Nanobody variants against Transcriptional regulatory protein, C terminal

The target was Transcriptional regulatory protein, C terminal, from Eubacteriales.

Target sequence: MNPIINRKQDILYKDLAVDLTAHRVSRAGHELLLTPREFALLAVLVTHCDTALSRSQLLEAAWGYAFIGESRTVDVHINRLRRKLGLQNDIQTVYKVGYRLNSAN

Starting nanobody, numbered sequentially along the chain: QLQLVESGGGLVQPGGSLRLSCEASGFAVSEAISYWYRQAPGKQRELVAFILSKGSTGYADSVKGRFTISRDNAKNTVYLQMNSLRPEDTAIYYCVTLRTIGGSFNAYWGKGTPVTVSS

The predicted pose of the binder on its target:
């Protein structure tokens, strides 16, 4: 069956399945609970895997085009993602650049 | 009704050029993040290029210097100019957008446009 309108598009990152349409992330079939902002940031990271994005790029991408806010909000949410998803070794702080989700290791 | 329509794919010889287009309807591309992804047979989808709502761009290392993403807000269209094409660029190319509206995150994928680079 091939629905015409919105096809679910899962991004697989290691053992995580990220459903961009349903705003869900799961591991081994079990949903991991994220806030809308945490999910949006995860979605940006997995869609830019292996590409370092600055804090301002991440803010614009995950918080939206019109959002006016401090880039330190990104740091807080990165730390939350690392803890909630166990991605401490996967989300790399790239010194003087920003953050990158690494596909390897 | 939100829609992304890719076009411009085809068969081209190595060293050639193609320009892909992604026309959006139902939203303004200037208020979204737009991407080109590609998927070669038997491989996972990979990011090719992106353009943020404020115009910042980025590229995968494998295409940097050869591909250029751009946007025409008046035509509500995102482009991928592909130069110096190589056989390894052969893939289905997908236009993808991400929008955040009222705190709600939305992702849309086009159906893809095939590109074949072969002599």
């Amino acid at each position: 069956m091939n629905p015409i309108i919105n096809r679910k598009q899962d991004i697989l990152y290691k053992d995580l399945a990220v459903d961009l349409t349903a705003h869900r992330v799961s591991r081994a079939g079990h949903e991991l609970l994220l806030t809308p902002r945490e999910f949006a940031l995860l979605a940006v990271l997995v869609t830019h895997c292996d590409t370092a994005l600055s804090r301002s790029q991440l803010l614009e991408a995950a918080w939206g085009y019109a959002f006016i806010g401090e880039s330190r909000t990104v740091d807080v949410h990165i730390n939350r993602l690392r803890r909630k998803l166990g991605l401490q070794n996967d989300i790399q702080t790239v010194y003087k650049v920003g953050y990158r989700l690494n596909s390897a290791n | 009704q939100l829609q992304l329509v890719e076009s411009g794919g085809g068969l081209v010889q190595p060293g050639g050029s193609l320009r892909l287009s992604c026309e959006a309807s139902g939203f303004a591309v200037s208020e979204a993040i737009s991407y080109w992804y590609r998927q070669a047979p038997g491989k996972q989808r990979e990011l090719v290029a992106f353009i943020l709502s404020k115009g910042s761009t980025g590229y995968a290392d494998s295409v940097k210097g050869r591909f250029t993403i751009s946007r025409d807000n008046a035509k509500n269209t995102v482009y991928l100019q592909m130069n110096s094409l190589r056989p390894e660029d052969t893939a289905i190319y997908y236009c993808v957008t991400l929008r955040t509206i009222g705190g709600s995150f939305n992702a849309y994928w086009g159906k893809g446009t095939p590109v074949t680079v072969s002599s």

All structures and binding effects described here were predicted by computation, and none was measured.

Round 1. F50L+F105S gave a poorer predicted binder than the starting nanobody, which remained the incumbent. The changes replaced aromatic rings with a smaller aliphatic side chain in CDR2 and a short polar one in CDR3. Neither design could be placed reliably on the target. Loss of hydrophobic surface was a possible cause, but the two positions could not be judged separately.

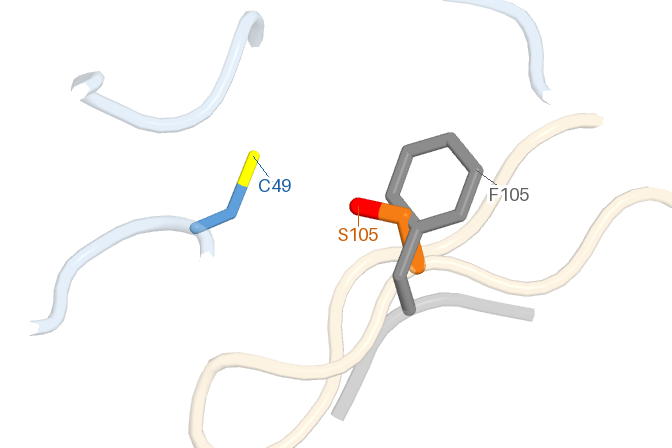
F105S near target Cys49, with the old binder laid onto the new pose, the old side chain in gray, the new one in orange and the target in blue. In every panel, a dashed line is a polar contact in that particular model; the text counts only contacts that most of the models share.

Round 2. E31D, in CDR1, brought a predicted loss and was dropped. Aspartate kept the negative charge of the binder's Glu31 but held it one methylene closer to the backbone. With the binding mode uncertain before and after, no contact explained the result.

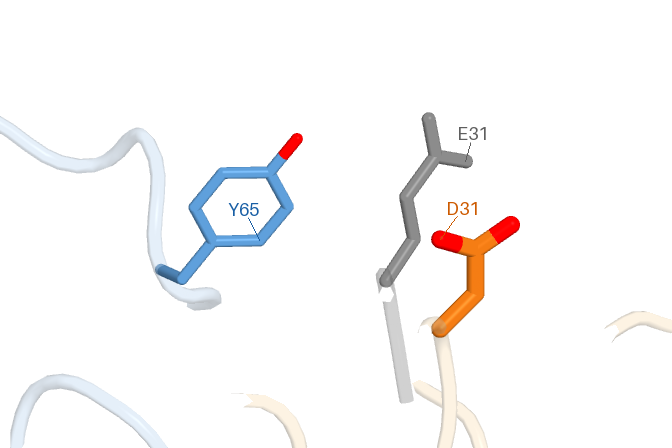
E31D beside target Tyr65.

Round 3. With S53R+L98R, the nanobody was a poorer predicted binder than the incumbent. Long, positively charged side chains replaced a small hydroxyl-bearing residue in CDR2 and a hydrophobic one in CDR3. Either bulk or charge might have been unwelcome, but there was no dependable model of the complex to show which.

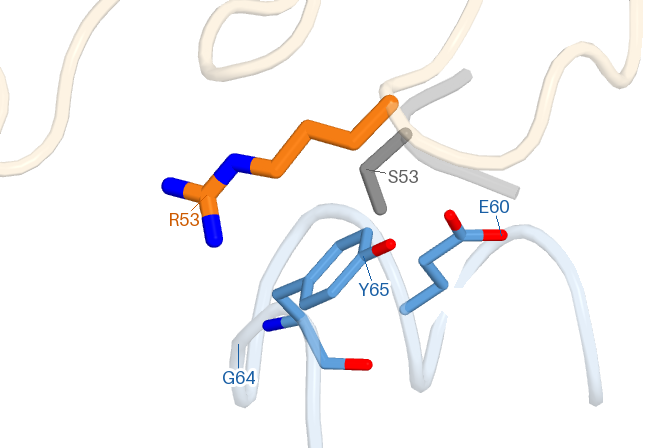
S53R with target Glu60, Gly64 and Tyr65.

Round 4. L52Q+A107D produced a predicted loss, and neither change was kept. Both made nonpolar positions polar, adding an amide in CDR2 and a carboxylate in CDR3. Such groups are costly to bury without partners, although the uncertain poses left it unknown whether they were buried here.

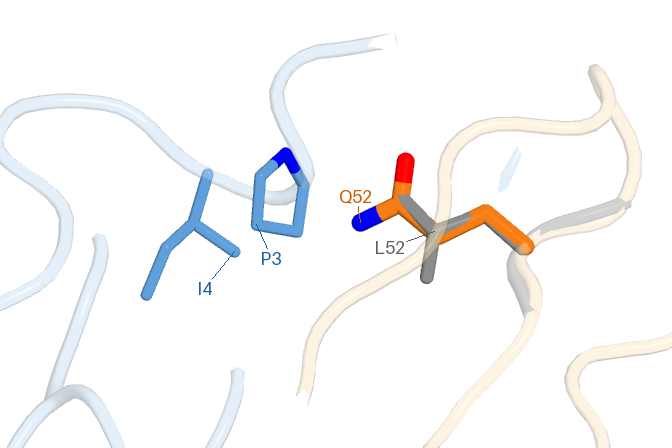
L52Q near target Pro3 and Ile4, with the old binder superimposed on the new pose.

Round 5. T100S made a poorer predicted binder. This CDR3 change preserved the hydroxyl and removed a methyl group, along with the branching that restricts threonine's backbone. Neither version had a trustworthy pose, so lost packing could not be distinguished from a looser loop.

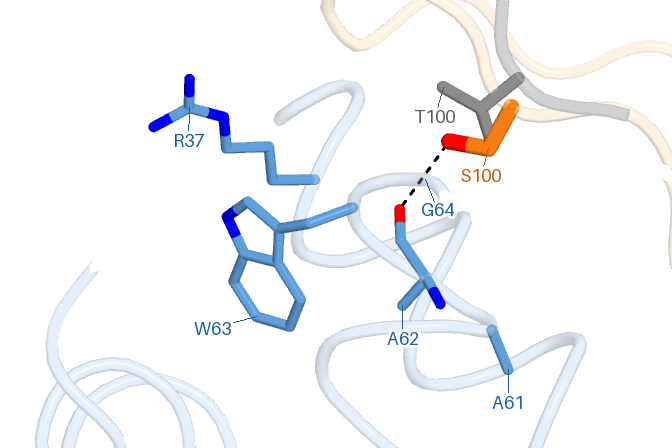
T100S with target Arg37, Ala61, Ala62, Trp63 and Gly64.

Round 6. F105R came out as a predicted loss. Arginine kept a large side chain at this CDR3 position but exchanged a nonpolar ring for a flexible, charged group. No contacts could be assigned with confidence, though the result suggested that size alone could not replace the binder's Phe105.

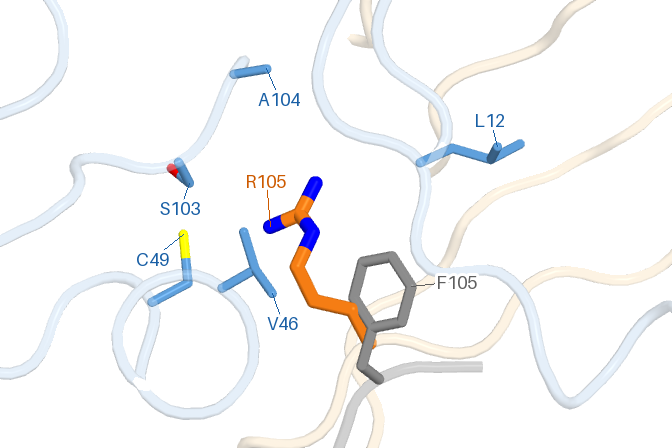
F105R near target Leu12, Val46 and Cys49, with the old binder laid onto the new pose.

Round 7. The L52Y+F105N variant was a poorer predicted binder and was set aside. It added a phenol ring to CDR2 while reducing the CDR3 phenylalanine to a small amide. Its placement on the target was unresolved, like the incumbent's, and the cost could not be divided between the changes.

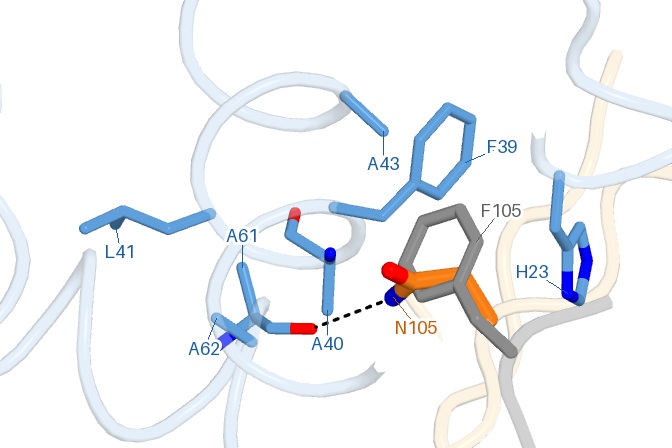
F105N among target His23, Phe39, Ala40 and Ala43.

Round 8. F105H led to a predicted loss. Histidine retained a flat aromatic ring, but a smaller and more polar one, and the pose stayed uncertain. Taken with F105R, this suggested that binder position 105 depended on the hydrophobic character of phenylalanine.

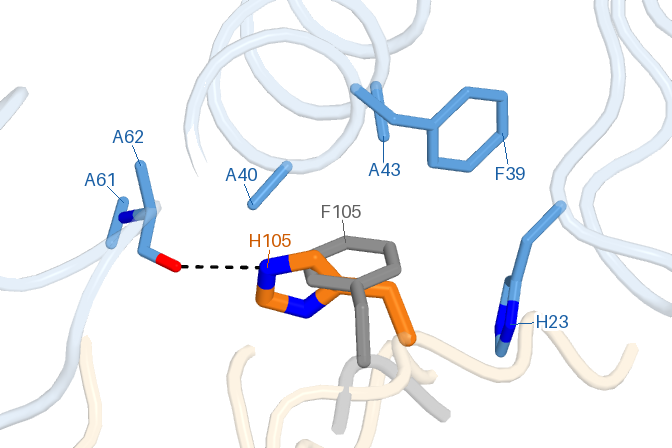
F105H among target His23, Phe39, Ala40 and Ala43.

Round 9. K54R left predicted binding about the same, and the starting nanobody stayed the incumbent. Both side chains offered length and positive charge at this CDR2 position. Exchanging the amine for a guanidinium group did not settle how the nanobody sat on the target.

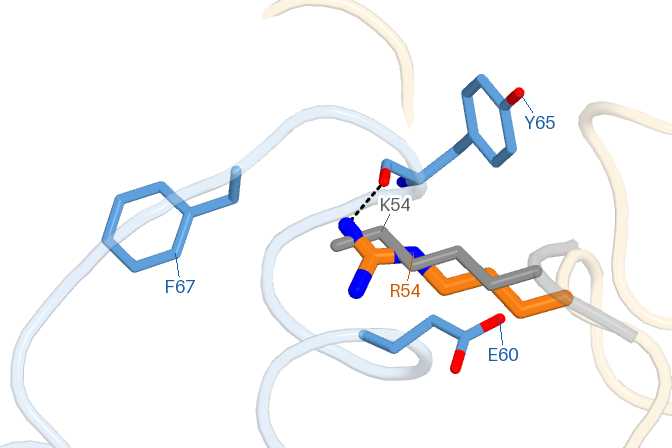
K54R with target Glu60, Tyr65 and Phe67.

Round 10. Y35H gave a better predicted binder, which became the incumbent. The complex could now be modelled with confidence, and His35 in the binder's CDR1 both hydrogen-bonded to target His48 and rested against it. The compact imidazole plausibly suited that polar neighbor better than the longer tyrosine, although the earlier design offered no reliable contacts for comparison.

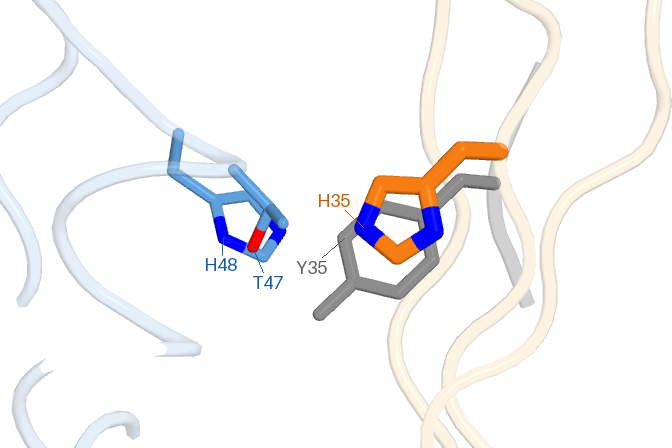
Y35H beside target Thr47 and His48.

Round 11. F50R+G103I caused a large predicted loss. In the incumbent, Phe50 of CDR2 lay against target His48 and Thr51, while Gly103 of CDR3 only grazed target Pro36. The variant no longer had a well-defined pose. Putting a charge in place of the packed ring could have disrupted the interface, as could restricting the glycine backbone with a branched residue; the round did not separate these effects.

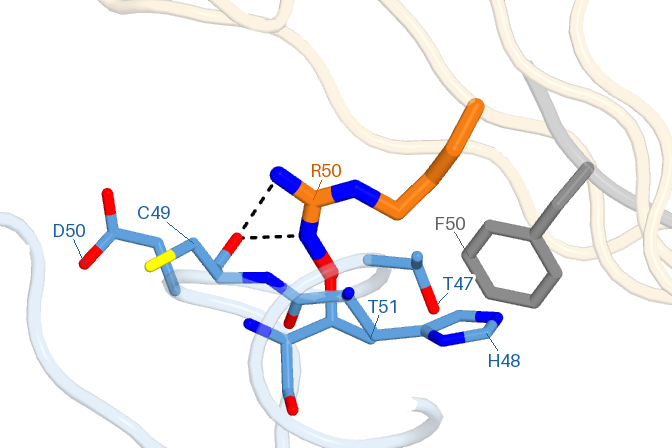
F50R with target Thr47, His48, Cys49, Asp50 and Thr51.

Round 12. S53K+K54S yielded a predicted gain, and both CDR2 changes joined His35 in the incumbent. Previously, the binder's Ser53 had hydrogen-bonded through its side chain to target Glu60 and touched target Tyr65, while Lys54 leaned on that glutamate. After the swap, Ser54 took over the serine's contacts, and both positions kept their backbone hydrogen bonds to Glu60. The pose shifted, bringing binder Leu47, Phe50 and Leu52 against target Thr51, Gln57 and Glu60, respectively. Binder Glu31 left target Tyr65, and binder Arg45 and Thr100 lost hydrogen bonds to the target backbone at Lys8 and Ala61. Closer seating of CDR2 may have outweighed those losses.

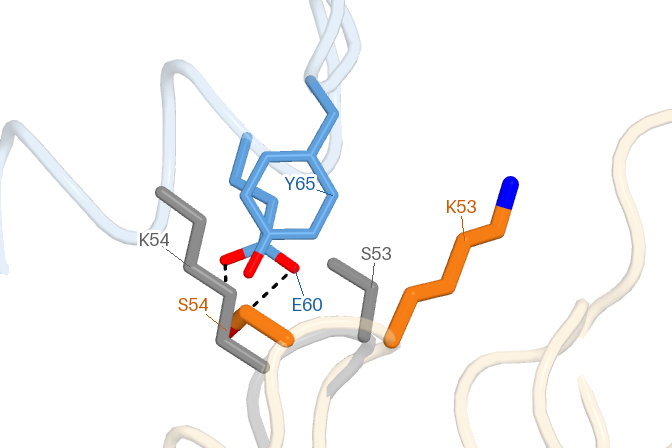
S53K+K54S with target Glu60 and Tyr65.

Round 13. K53M+S54A was a poorer predicted binder than the incumbent. The binder's Met53 lay against target Glu60 and Tyr65, but Ala54 made no consistent contact, and the hydrogen bonds from both positions to Glu60 disappeared. As the nanobody moved, its framework Tyr37 lost a hydrogen bond to the backbone of target Thr47, and its Leu47 left target His48 and Thr51. New packing by binder His35, Gln44 and Leu52 apparently did not compensate. The acidic Glu60 seemed better served by hydrogen-bond donors than by nonpolar contact.

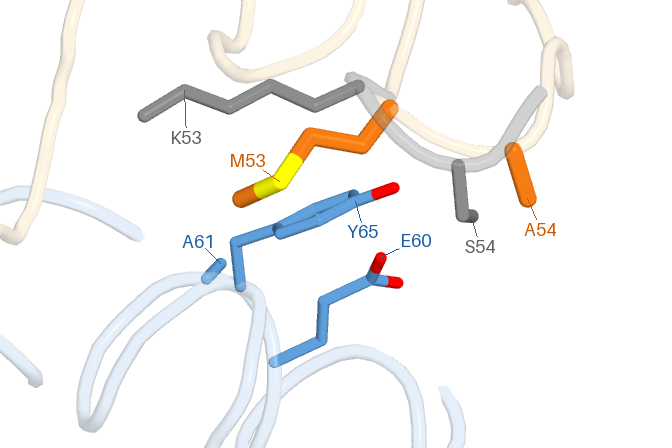
K53M+S54A with target Glu60, Ala61 and Tyr65.

Round 14. A107N made no appreciable difference to predicted binding and was not carried forward. Ala107 in CDR3 had only brushed target Asn6 and Leu20. Asparagine reached far enough to pack against Leu20, while binder Phe105 lost contact with target Val44. A polar amide probably gained little from meeting a hydrocarbon side chain.

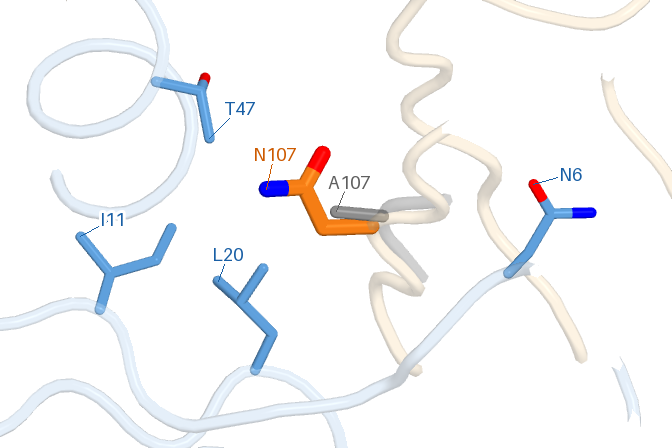
A107N with target Asn6, Ile11, Leu20 and Thr47.

Round 15. G103Q+A107L made a better predicted binder and became the incumbent. In CDR3, Gln103 kept the backbone hydrogen bond that glycine had made to target His23. Leu107 went well beyond alanine's marginal contacts, settling against target Ile11, Leu20 and Thr47 and forming a backbone hydrogen bond to target Gln9. Binder Phe105 traded contact with target Val44 for Phe39. The contacts suggested that leucine filled a largely hydrophobic patch, but neither change was tested alone, so the gain belonged to the pair.

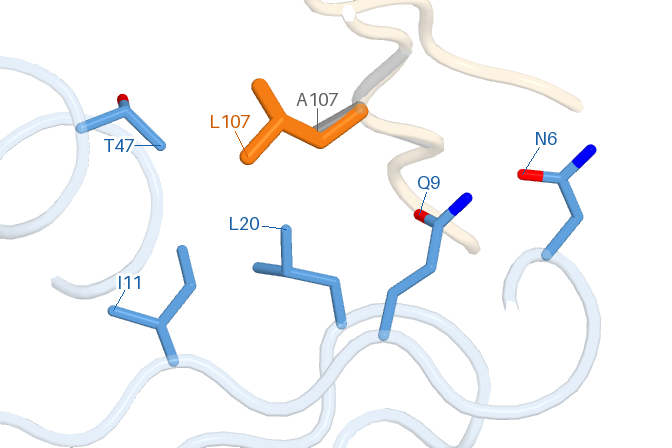
A107L with target Asn6, Gln9, Ile11, Leu20 and Thr47.

Round 16. I33V+F50W resulted in a much poorer predicted binder. The incumbent's Ile33, in CDR1, had touched target Ala61, and its Phe50 had fitted against target His48, Thr51, Leu53 and Gln57. After the changes, the nanobody could not be positioned reliably. The larger indole may have crowded the phenylalanine's site, and the shorter valine may have fallen short of Ala61.

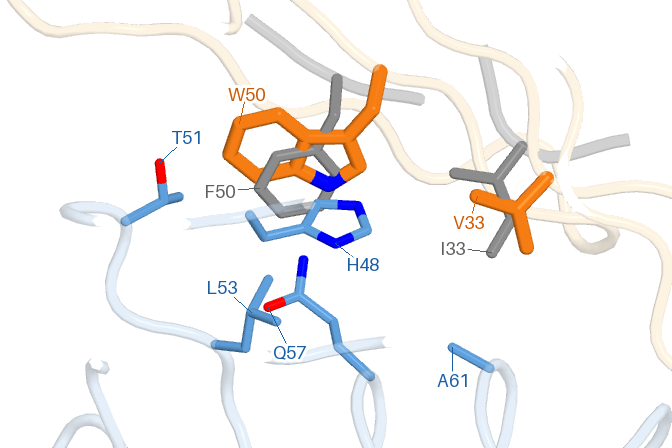
I33V+F50W with target His48, Thr51, Leu53, Gln57 and Ala61.

Round 17. For F50H+S54Y, the predicted loss was large. Binder His50 still met target His48 but lacked phenylalanine's contacts with Thr51, Leu53 and Gln57. Binder Tyr54 kept the backbone hydrogen bond to target Glu60 and lay against Glu60 and Tyr65, but serine's side-chain hydrogen bond was gone. Elsewhere, binder Leu47 and Leu107 parted from target Thr51 and Thr47, and binder Thr57 lost its backbone hydrogen bond to target Gln57. Reduced packing and the missing hydrogen bonds could both have contributed.

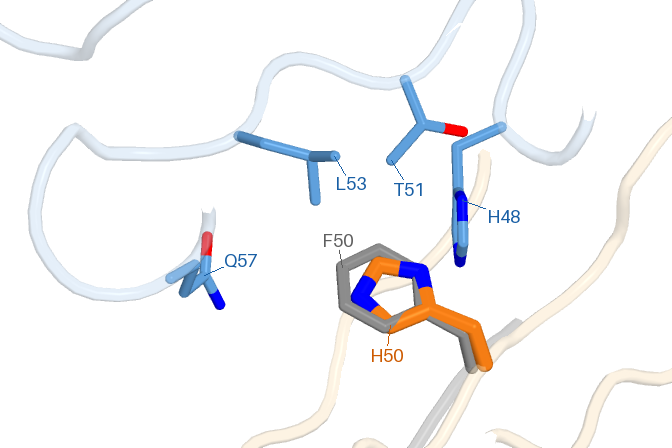
F50H with target His48, Thr51, Leu53 and Gln57.

Round 18. K53G was roughly neutral for predicted binding, so the incumbent kept Lys53. Glycine made the same backbone hydrogen bond to target Glu60. This implied that the position worked mainly through its main chain, and that lysine's positive charge added little despite the nearby carboxylate.

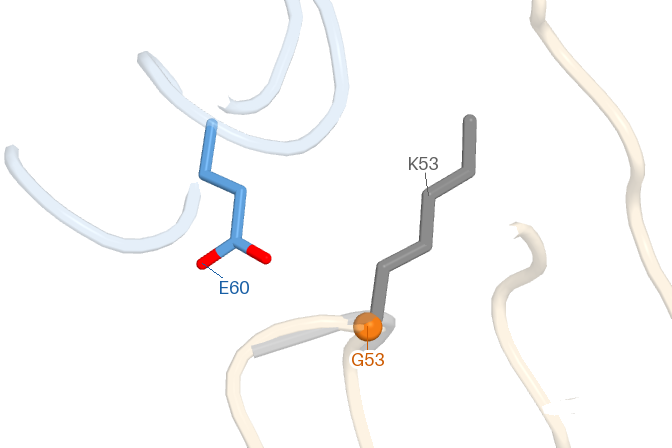
K53G beside target Glu60.

Round 19. H35Y+K53E brought a predicted loss, and the incumbent stood. Binder Tyr35 touched target Thr47 and His48, but its hydrogen bond went to Thr47 in place of His48, and binder Leu98 lost its packing against Thr47. Binder Glu53 preserved the backbone hydrogen bond to target Glu60 while bringing a like charge near it. The result agreed with the preference for histidine in round 10, though charge repulsion might also have played a part.

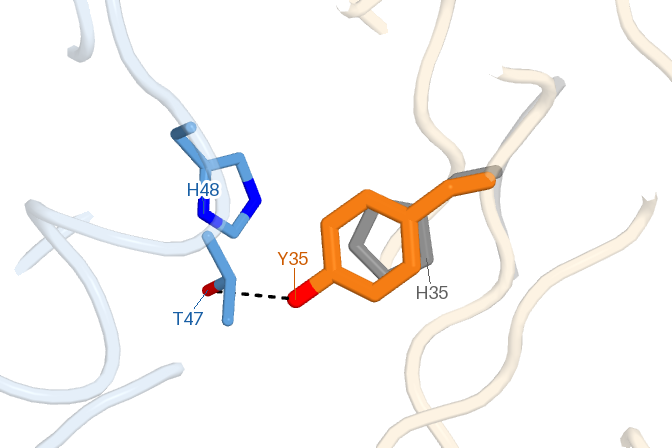
H35Y beside target Thr47 and His48.

The best design overall came from round 15 and carried Y35H+S53K+K54S+G103Q+A107L. It was a far better predicted binder than the starting nanobody, with a confidently modelled interface.

Final sequence: QLQLVESGGGLVQPGGSLRLSCEASGFAVSEAISHWYRQAPGKQRELVAFILKSGSTGYADSVKGRFTISRDNAKNTVYLQMNSLRPEDTAIYYCVTLRTIGQSFNLYWGKGTPVTVSS

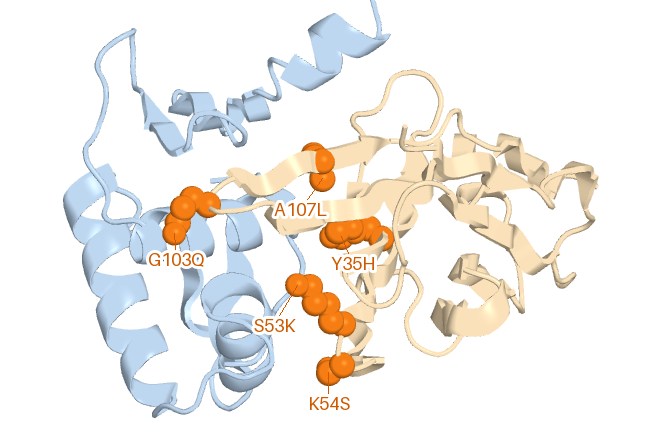
The whole final complex, with the target in pale blue, the binder in pale orange and the side chains that differ from the start as orange spheres.

Around target His48, the predictions favored histidine at binder position 35, which hydrogen-bonded to it, and phenylalanine at position 50, which extended across target Thr51, Leu53 and Gln57. Only the histidine's benefit was isolated. Every replacement of Phe50 accompanied a predicted loss, though always alongside another change. The binder's framework Tyr37 and Leu47 and its CDR3 Leu98 supported this region, while its Ile33 covered target Ala61.

Along the target helix bearing Gln57 and Glu60, the predictions favored hydrogen bonding from CDR2. Binder Ser54 and the backbone at positions 53 and 54 engaged Glu60, binder Ser56 and the Thr57 backbone engaged Gln57, and binder Leu52 lay against both. Position 53 accepted glycine about as well as lysine.

In CDR3, the favored arrangement was hydrophobic: binder Phe105 against target Leu20, Phe39, Ala40 and Ala43, and binder Leu107 against target Ile11, Leu20 and Thr47. Hydrogen bonds to target Gln9, Leu20, Thr21 and His23 held the loop alongside. The predictions argued against polar or charged residues at binder position 105, tyrosine at 35, and combinations that replaced Phe50 or gave up the small hydroxyl side chain at 54.